A protein surface rich in alanine, glycine and leucine offers a partner few side chains to hydrogen-bond with. A binder has to cover such a surface with nonpolar groups of matching shape, while satisfying the exposed backbone and the polar residues around it. This is the problem posed by a largely helical site on an HTH iclR-type domain-containing protein from Actinomycetes.

The target sequence is MSEIFPDKFTPIERTIVGEAAALLALLGSHSMSVGQLYTEHRQTEASSTYDSFAAALTLLYGAGVLDYRDQIVRVT

The starting design, a minibinder of 71 residues, is MSEEEREKILAAKRAAGLKRLREKLEVDPEEAKKRIEKFLGTGVFKPEYEEYLKKFFKTTFKTLIEIIENQ

Folding the sequences together gives this model.
Amino acid sequence: MSEIFPDKFTPIERTIVGEAAALLALLGSHSMSVGQLYTEHRQTEASSTYDSFAAALTLLYGAGVLDYRDQIVRVT
Amino acid sequence: MSEEEREKILAAKRAAGLKRLREKLEVDPEEAKKRIEKFLGTGVFKPEYEEYLKKFFKTTFKTLIEIIENQ
Repeated sequence: MSEIFPDKFTPIERTIVGEAAALLALLGSHSMSVGQLYTEHRQTEASSTYDSFAAALTLLYGAGVLDYRDQIVRVT
Repeated sequence: MSEEEREKILAAKRAAGLKRLREKLEVDPEEAKKRIEKFLGTGVFKPEYEEYLKKFFKTTFKTLIEIIENQ
């Protein structure tokens, strides 16, 4: 479950930043489709929603750490 | 696997990813805006997600980056 911002009761790893970090770790040095990434992400984070996944993935791309082409993402 | 063990594995995974995210973070504000709009414009997500995420990151992106940088 991902919140937007950390606070007194929500550490950073339980926010959308934490979810983005998990996606980056899952990708490693691989390339995979967005659909495959979501499927694999949910194997360890079964409570993740597509909404939070989409936000986390978009955060990574905006931060300059992902490339995207033809449904495939990889770490730059 | 117990719930406690699962939570520890997840926490370790997120910690490793956060370190890597900080190491690779490369953000110019105007470039980030262009990157987000380009990414969403590819049709990666449904159109209603595109508009929502554009608005969402307009007000949150800078704060999230500062949080990442200060961890």

The binder meets the target with three helices and the loops between them. Each mutant is made from, and compared with, the best design so far, called the reference, which at first is the starting design. All structures, and all judgments of whether a replacement strengthens, weakens or preserves binding, are computed rather than measured.

The replacement V44→A is predicted to loosen the binder's hold on the target. In the loop after the second helix, V44 rests against target V34 and Y68. Alanine lacks the two methyl branches and reaches only Y68. Elsewhere, binder R20 loses its hydrogen bond to the backbone of target G28, and binder R35 trades a backbone partner, target L66, for G62. The lost packing and the disturbed polar contacts may both contribute.

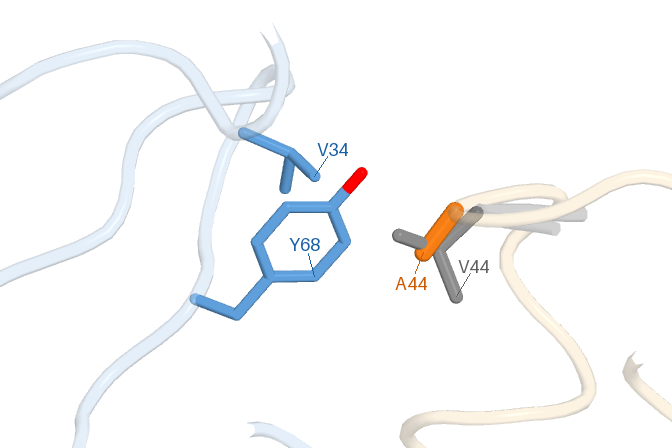
V44→A beside target V34 and Y68, with the old side chain in gray, the new one in orange and target residues in blue. Only one of the repeated predictions is pictured each time, with dashes for its possible hydrogen bonds; the text counts only contacts that most of the models share.

Under L18→W, predicted binding is preserved. On the first helix, L18 lies against target I12, whereas tryptophan meets target V17 and A21, and binder L21 loses touch with target V65. The larger side chain seems to exchange one nonpolar patch for another without net profit, and the reference keeps leucine.

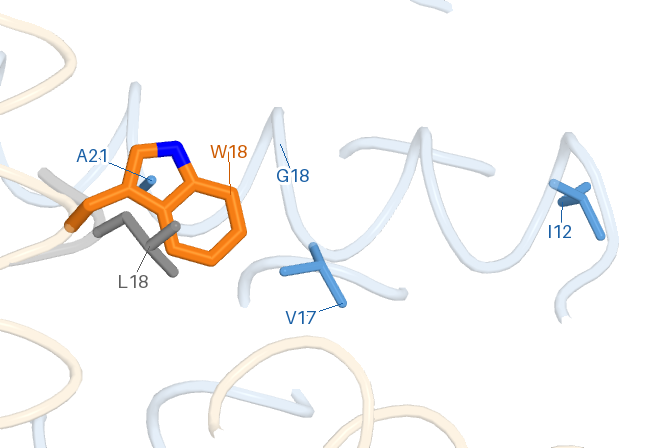
L18→W with target I12, V17, G18 and A21.

After F57→M, computed affinity stands level with that of the reference. From the third helix, both side chains cover target A55, T58 and L59, although a few neighboring contacts shift. A flexible thioether can apparently stand in for the aromatic ring on this patch. With nothing gained, F57 stays.

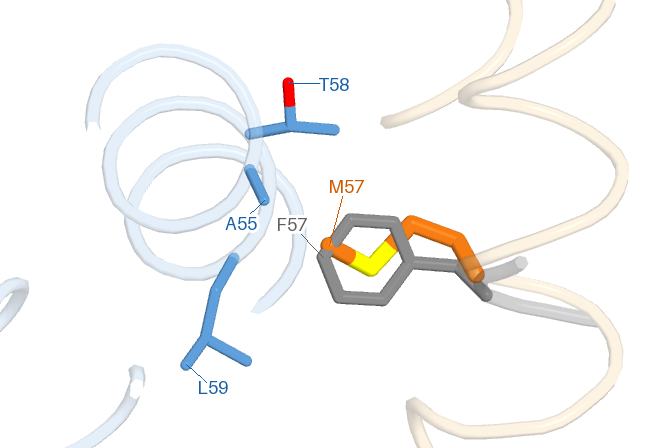
F57→M against target A55, T58 and L59.

The modelled affinity of the E26→Q mutant comes out even with the reference. Binder residue 26, in the loop after the first helix, forms a backbone-to-backbone hydrogen bond with target A63. Glutamine makes the same bond, which probably explains why removing the charge matters little.

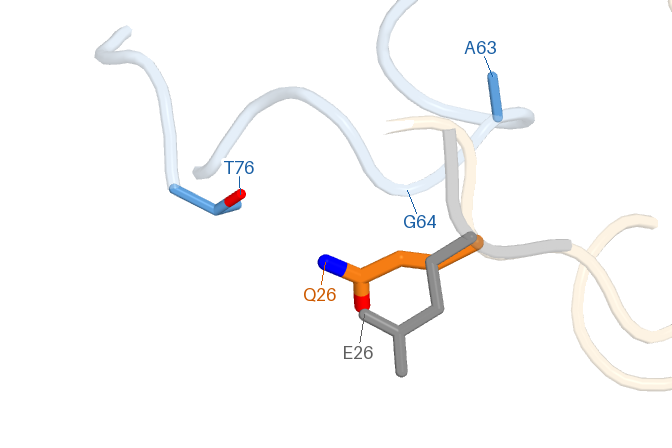
E26→Q near target A63, G64 and T76.

A binder carrying L53→F is expected to bind more strongly than the reference. Leucine and phenylalanine at this third-helix position both lie over target A54 and A55, and in the mutant binder F45 also reaches target L57. Alanines leave a low, open stretch on a helix, which a broad ring may cover more fully than leucine does. This mutant becomes the reference.

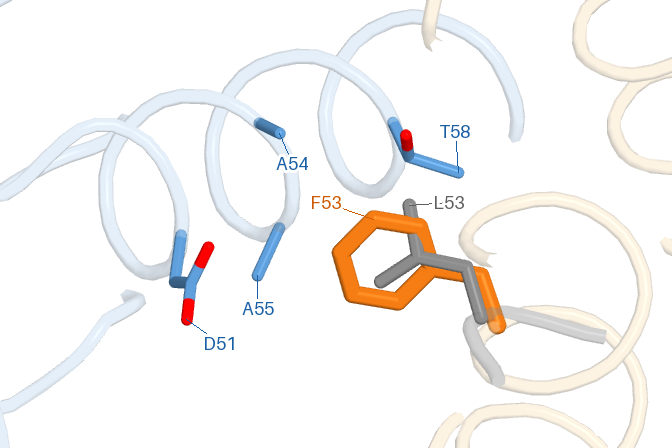
L53→F with target D51, A54, A55 and T58.

Made again with F53 present, the V44→A mutant is predicted to bind the target worse. Valine and alanine here both touch target Y68, but binder R35 once more moves its hydrogen bond from the backbone of target L66 to that of G62, and binder R14 loses one to the backbone of target G18. The valine may help to seat the binder in ways that extend beyond its own contact.

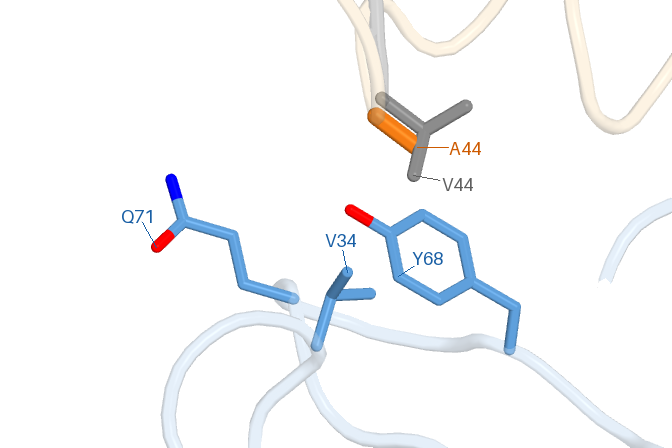
V44→A among target V34, Y68 and Q71.

K38→E leaves the modelled hold on the target as it was. Lysine and glutamate at this second-helix position each only graze target Y61. Tolerance of a full charge reversal suggests that the side chain has no important electrostatic partner, and the reference is unchanged.

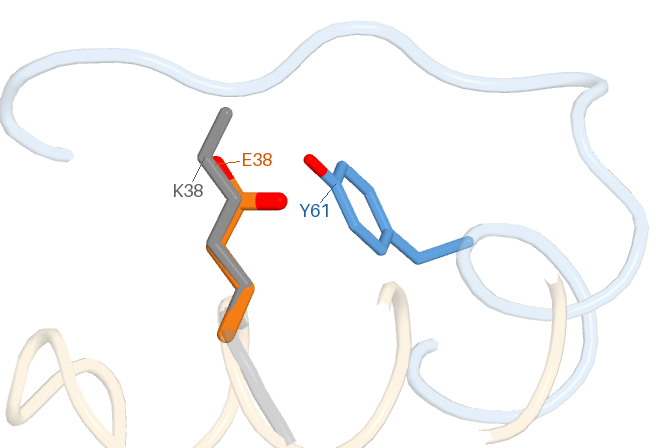
K38→E beside target Y61.

Computed binding is preserved under E26→W. The loop retains its main-chain hydrogen bond to target A63, and binder F61 gains a contact with that same alanine. The indole itself finds no steady partner, so its bulk appears neither to help nor to hinder, and it is not carried forward.

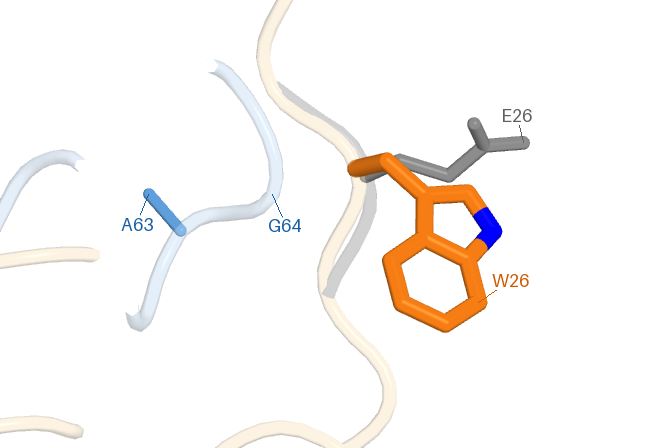
E26→W near target A63 and G64.

Predicted affinity after F53→S stands below that of the reference. Where phenylalanine covers target A54 and A55, serine makes only glancing contact with target A54 and T58. A small polar group presumably leaves the alanine patch poorly buried. The order at this position, phenylalanine ahead of both leucine and serine, fits a need for broad nonpolar coverage.

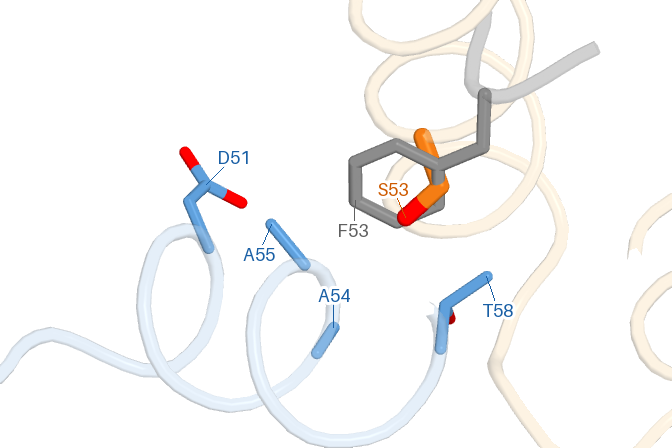
F53→S with target D51, A54, A55 and T58.

The V44→Y mutant comes out far behind the reference in computed affinity. Tyrosine gives up the valine's contact with target Y68, reaching instead to target V34 and Q71 and hydrogen-bonding to the backbone of G35. Binder R35 again exchanges target L66 for G62. New contacts do not guarantee a gain: since alanine also fares worse, this loop position seems to call for a side chain of about valine's size and shape.

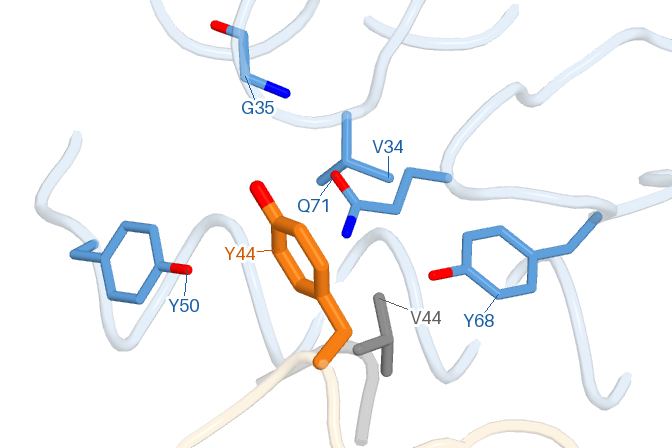
V44→Y among target V34, G35, Y50, Y68 and Q71.

With E26→H, the binder is expected to bind as strongly as the reference. Histidine only brushes target A63, and the backbone hydrogen bond is no longer a steady feature. Even that bond therefore seems to contribute little. Glutamate remains, as none of the three alternatives improves on it.

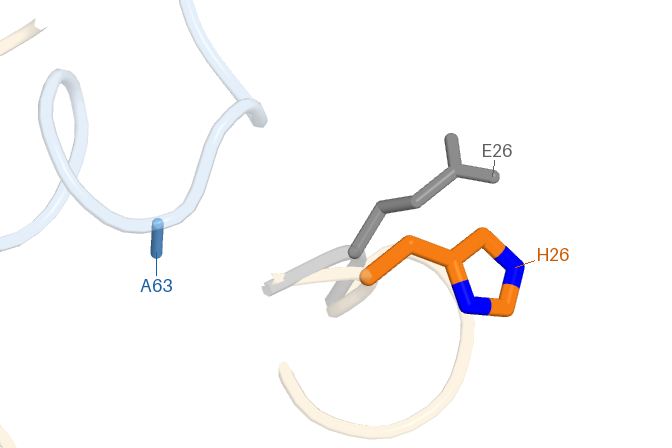
E26→H beside target A63.

The F39→Y mutant is modelled as binding the target worse. From the second helix, F39 nestles among target L57, T58, Y61 and Y68, and tyrosine keeps all of these neighbors. Its hydroxyl, however, gains no hydrogen bond to the target, and binder R35 shifts from the backbone of target L66 to that of G62. A likely cost is the burial of an unpaired polar group where phenylalanine already fits.

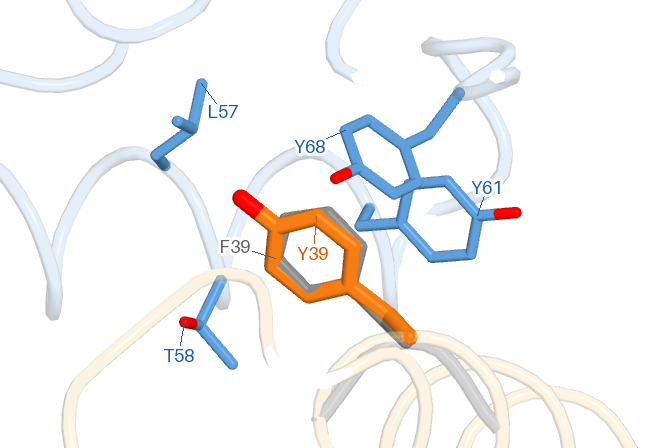
F39→Y among target L57, T58, Y61 and Y68.

F56→W tightens the predicted hold on the target. On the third helix, phenylalanine lies against target I4 and I16, whereas tryptophan only skims target I16 and A55. Around it the interface rearranges: binder T60 leaves target F5 and, with binder T63, meets target E13, while binder R14 releases E13 and binder R35 gains contact with target G62. The tryptophan's own contacts do not explain the gain, which may come from this resettling. The mutant becomes the reference, now carrying both F53 and W56.

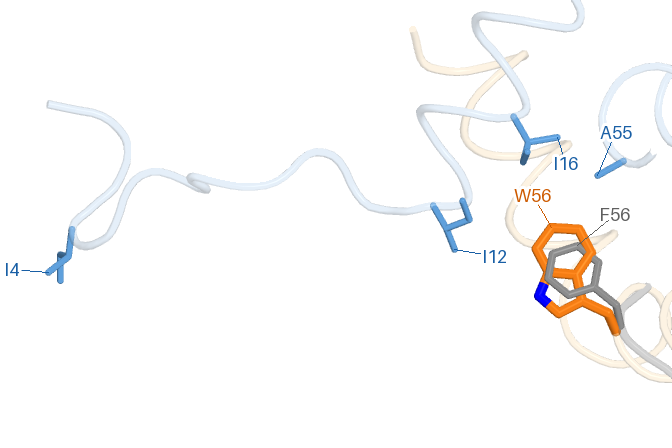
F56→W with target I4, I12, I16 and A55.

Modelled binding is impaired under I36→V. On the second helix, isoleucine spans target T58 and G62, but valine, one carbon shorter, reaches only T58. Glycine has no side chain to extend toward a partner, so the binder must supply the reach. Binder A32 moves into contact with target G62, apparently without making up the loss, and binder R35 again trades its bond to target L66 for one to G62.

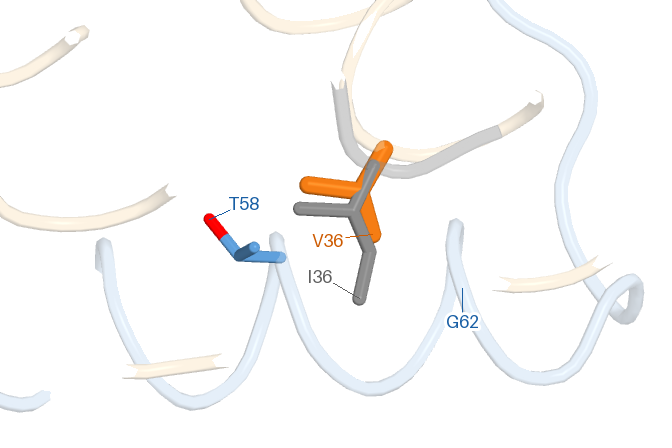
I36→V against target T58 and G62.

After L64→I, computed affinity falls below that of the reference. Leucine, late in the third helix, touches target E13, V17 and L59, and its isomer loses V17. Binder L21 and F57 also slip from target L60 and A55, respectively. The two side chains have the same volume, so the likely cause is shape: isoleucine branches next to the backbone, while leucine carries its fork farther out.

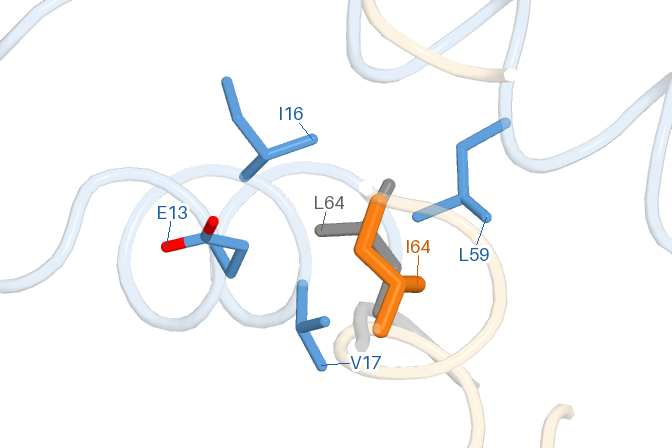
L64→I with target E13, I16, V17 and L59.

Set against the reference, the F39→H mutant comes out far behind in predicted affinity. Histidine keeps target Y61 and Y68 but loses L57 and T58, and binder R35 loses its hydrogen bond to the backbone of target Y61. The smaller, more polar ring probably both underfills the space and costs more to remove from water. Together with the tyrosine result, this points to a preference for a wholly nonpolar ring.

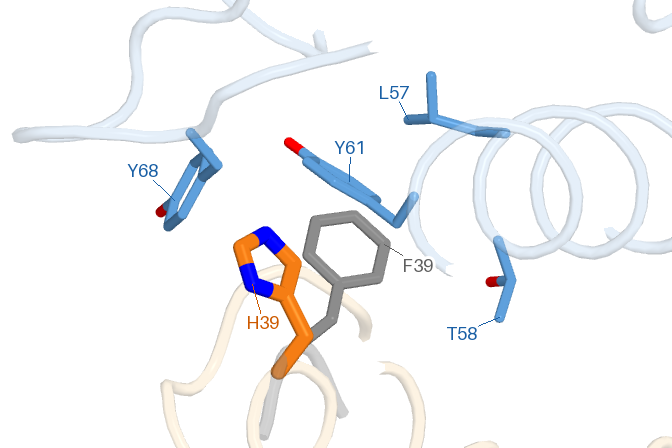
F39→H among target L57, T58, Y61 and Y68.

A binder with I65→F is expected to bind more weakly than the reference. I65, on the third helix, has no lasting contact with the target, and phenylalanine scarcely reaches target A63. Meanwhile binder R35 loses its bond to target L66, binder F61 leaves target G62, and binder I67 leaves target R14. The effect seems indirect, perhaps because the ring disturbs the packing of the binder's own helices.

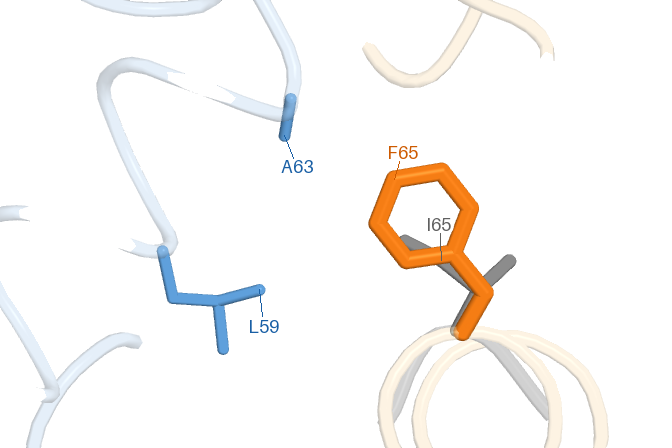
I65→F near target L59 and A63.

The R14→L mutant is predicted to bind the target far worse. On the first helix, binder R14 lies along target G18 and A22 and forms a salt bridge with target E45. Leucine cannot pair with that charge and settles against target V17 and A21 instead. The whole binder shifts, and its R20 loses target L24 and V75 as well as the hydrogen bond to G28. Arginine, with a long stem and a charged tip, probably holds this helix in register.

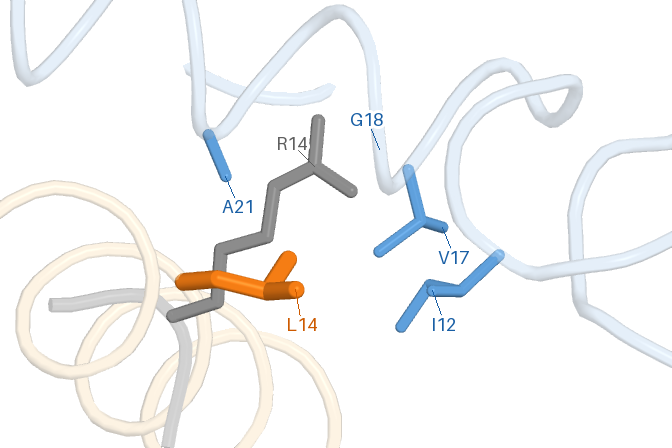
R14→L, with the old binder laid onto the new pose, beside target I12, V17, G18 and A21.

The best design overall thus carries L53→F and F56→W. It is predicted to bind far better than the starting design, and its interface is modelled with confidence.

Its sequence is MSEEEREKILAAKRAAGLKRLREKLEVDPEEAKKRIEKFLGTGVFKPEYEEYFKKWFKTTFKTLIEIIENQ

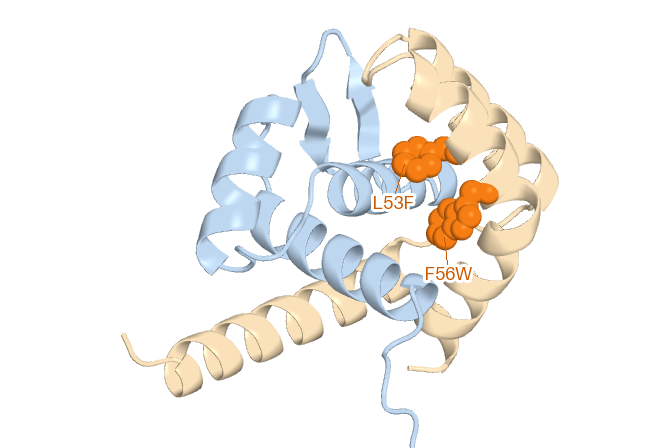
The final complex, with the target in pale blue, the binder in pale orange and the side chains changed by L53→F and F56→W as orange spheres.

For this target, the predictions favor closely fitted nonpolar side chains along the helix running from target Y50 to A63. On the binder, that means phenylalanine at 39 among target L57, T58, Y61 and Y68, phenylalanine at 53 over target A54 and A55, isoleucine at 36 to reach target G62, and leucine at 64 to bridge target V17 and L59. Valine is preferred at binder position 44, beside target Y68, and tryptophan at 56, although the reason for the latter is uncertain.

Around this core, the predictions favor arginine at binder position 14, paired with target E45. They also appear to favor an intact hydrogen bond from binder R35 to the backbone of target L66, whose loss accompanies several poorer mutants, though no replacement tests it directly. Binder positions 26 and 38 tolerate the changes tried, and 18 and 57 each accept another large nonpolar residue. What the predictions disfavor in the binder is a polar ring at 39, a shorter side chain at 36, 44 or 53, isoleucine's branching at 64, aromatic bulk at 44 or 65, and a nonpolar substitute for the arginine at 14.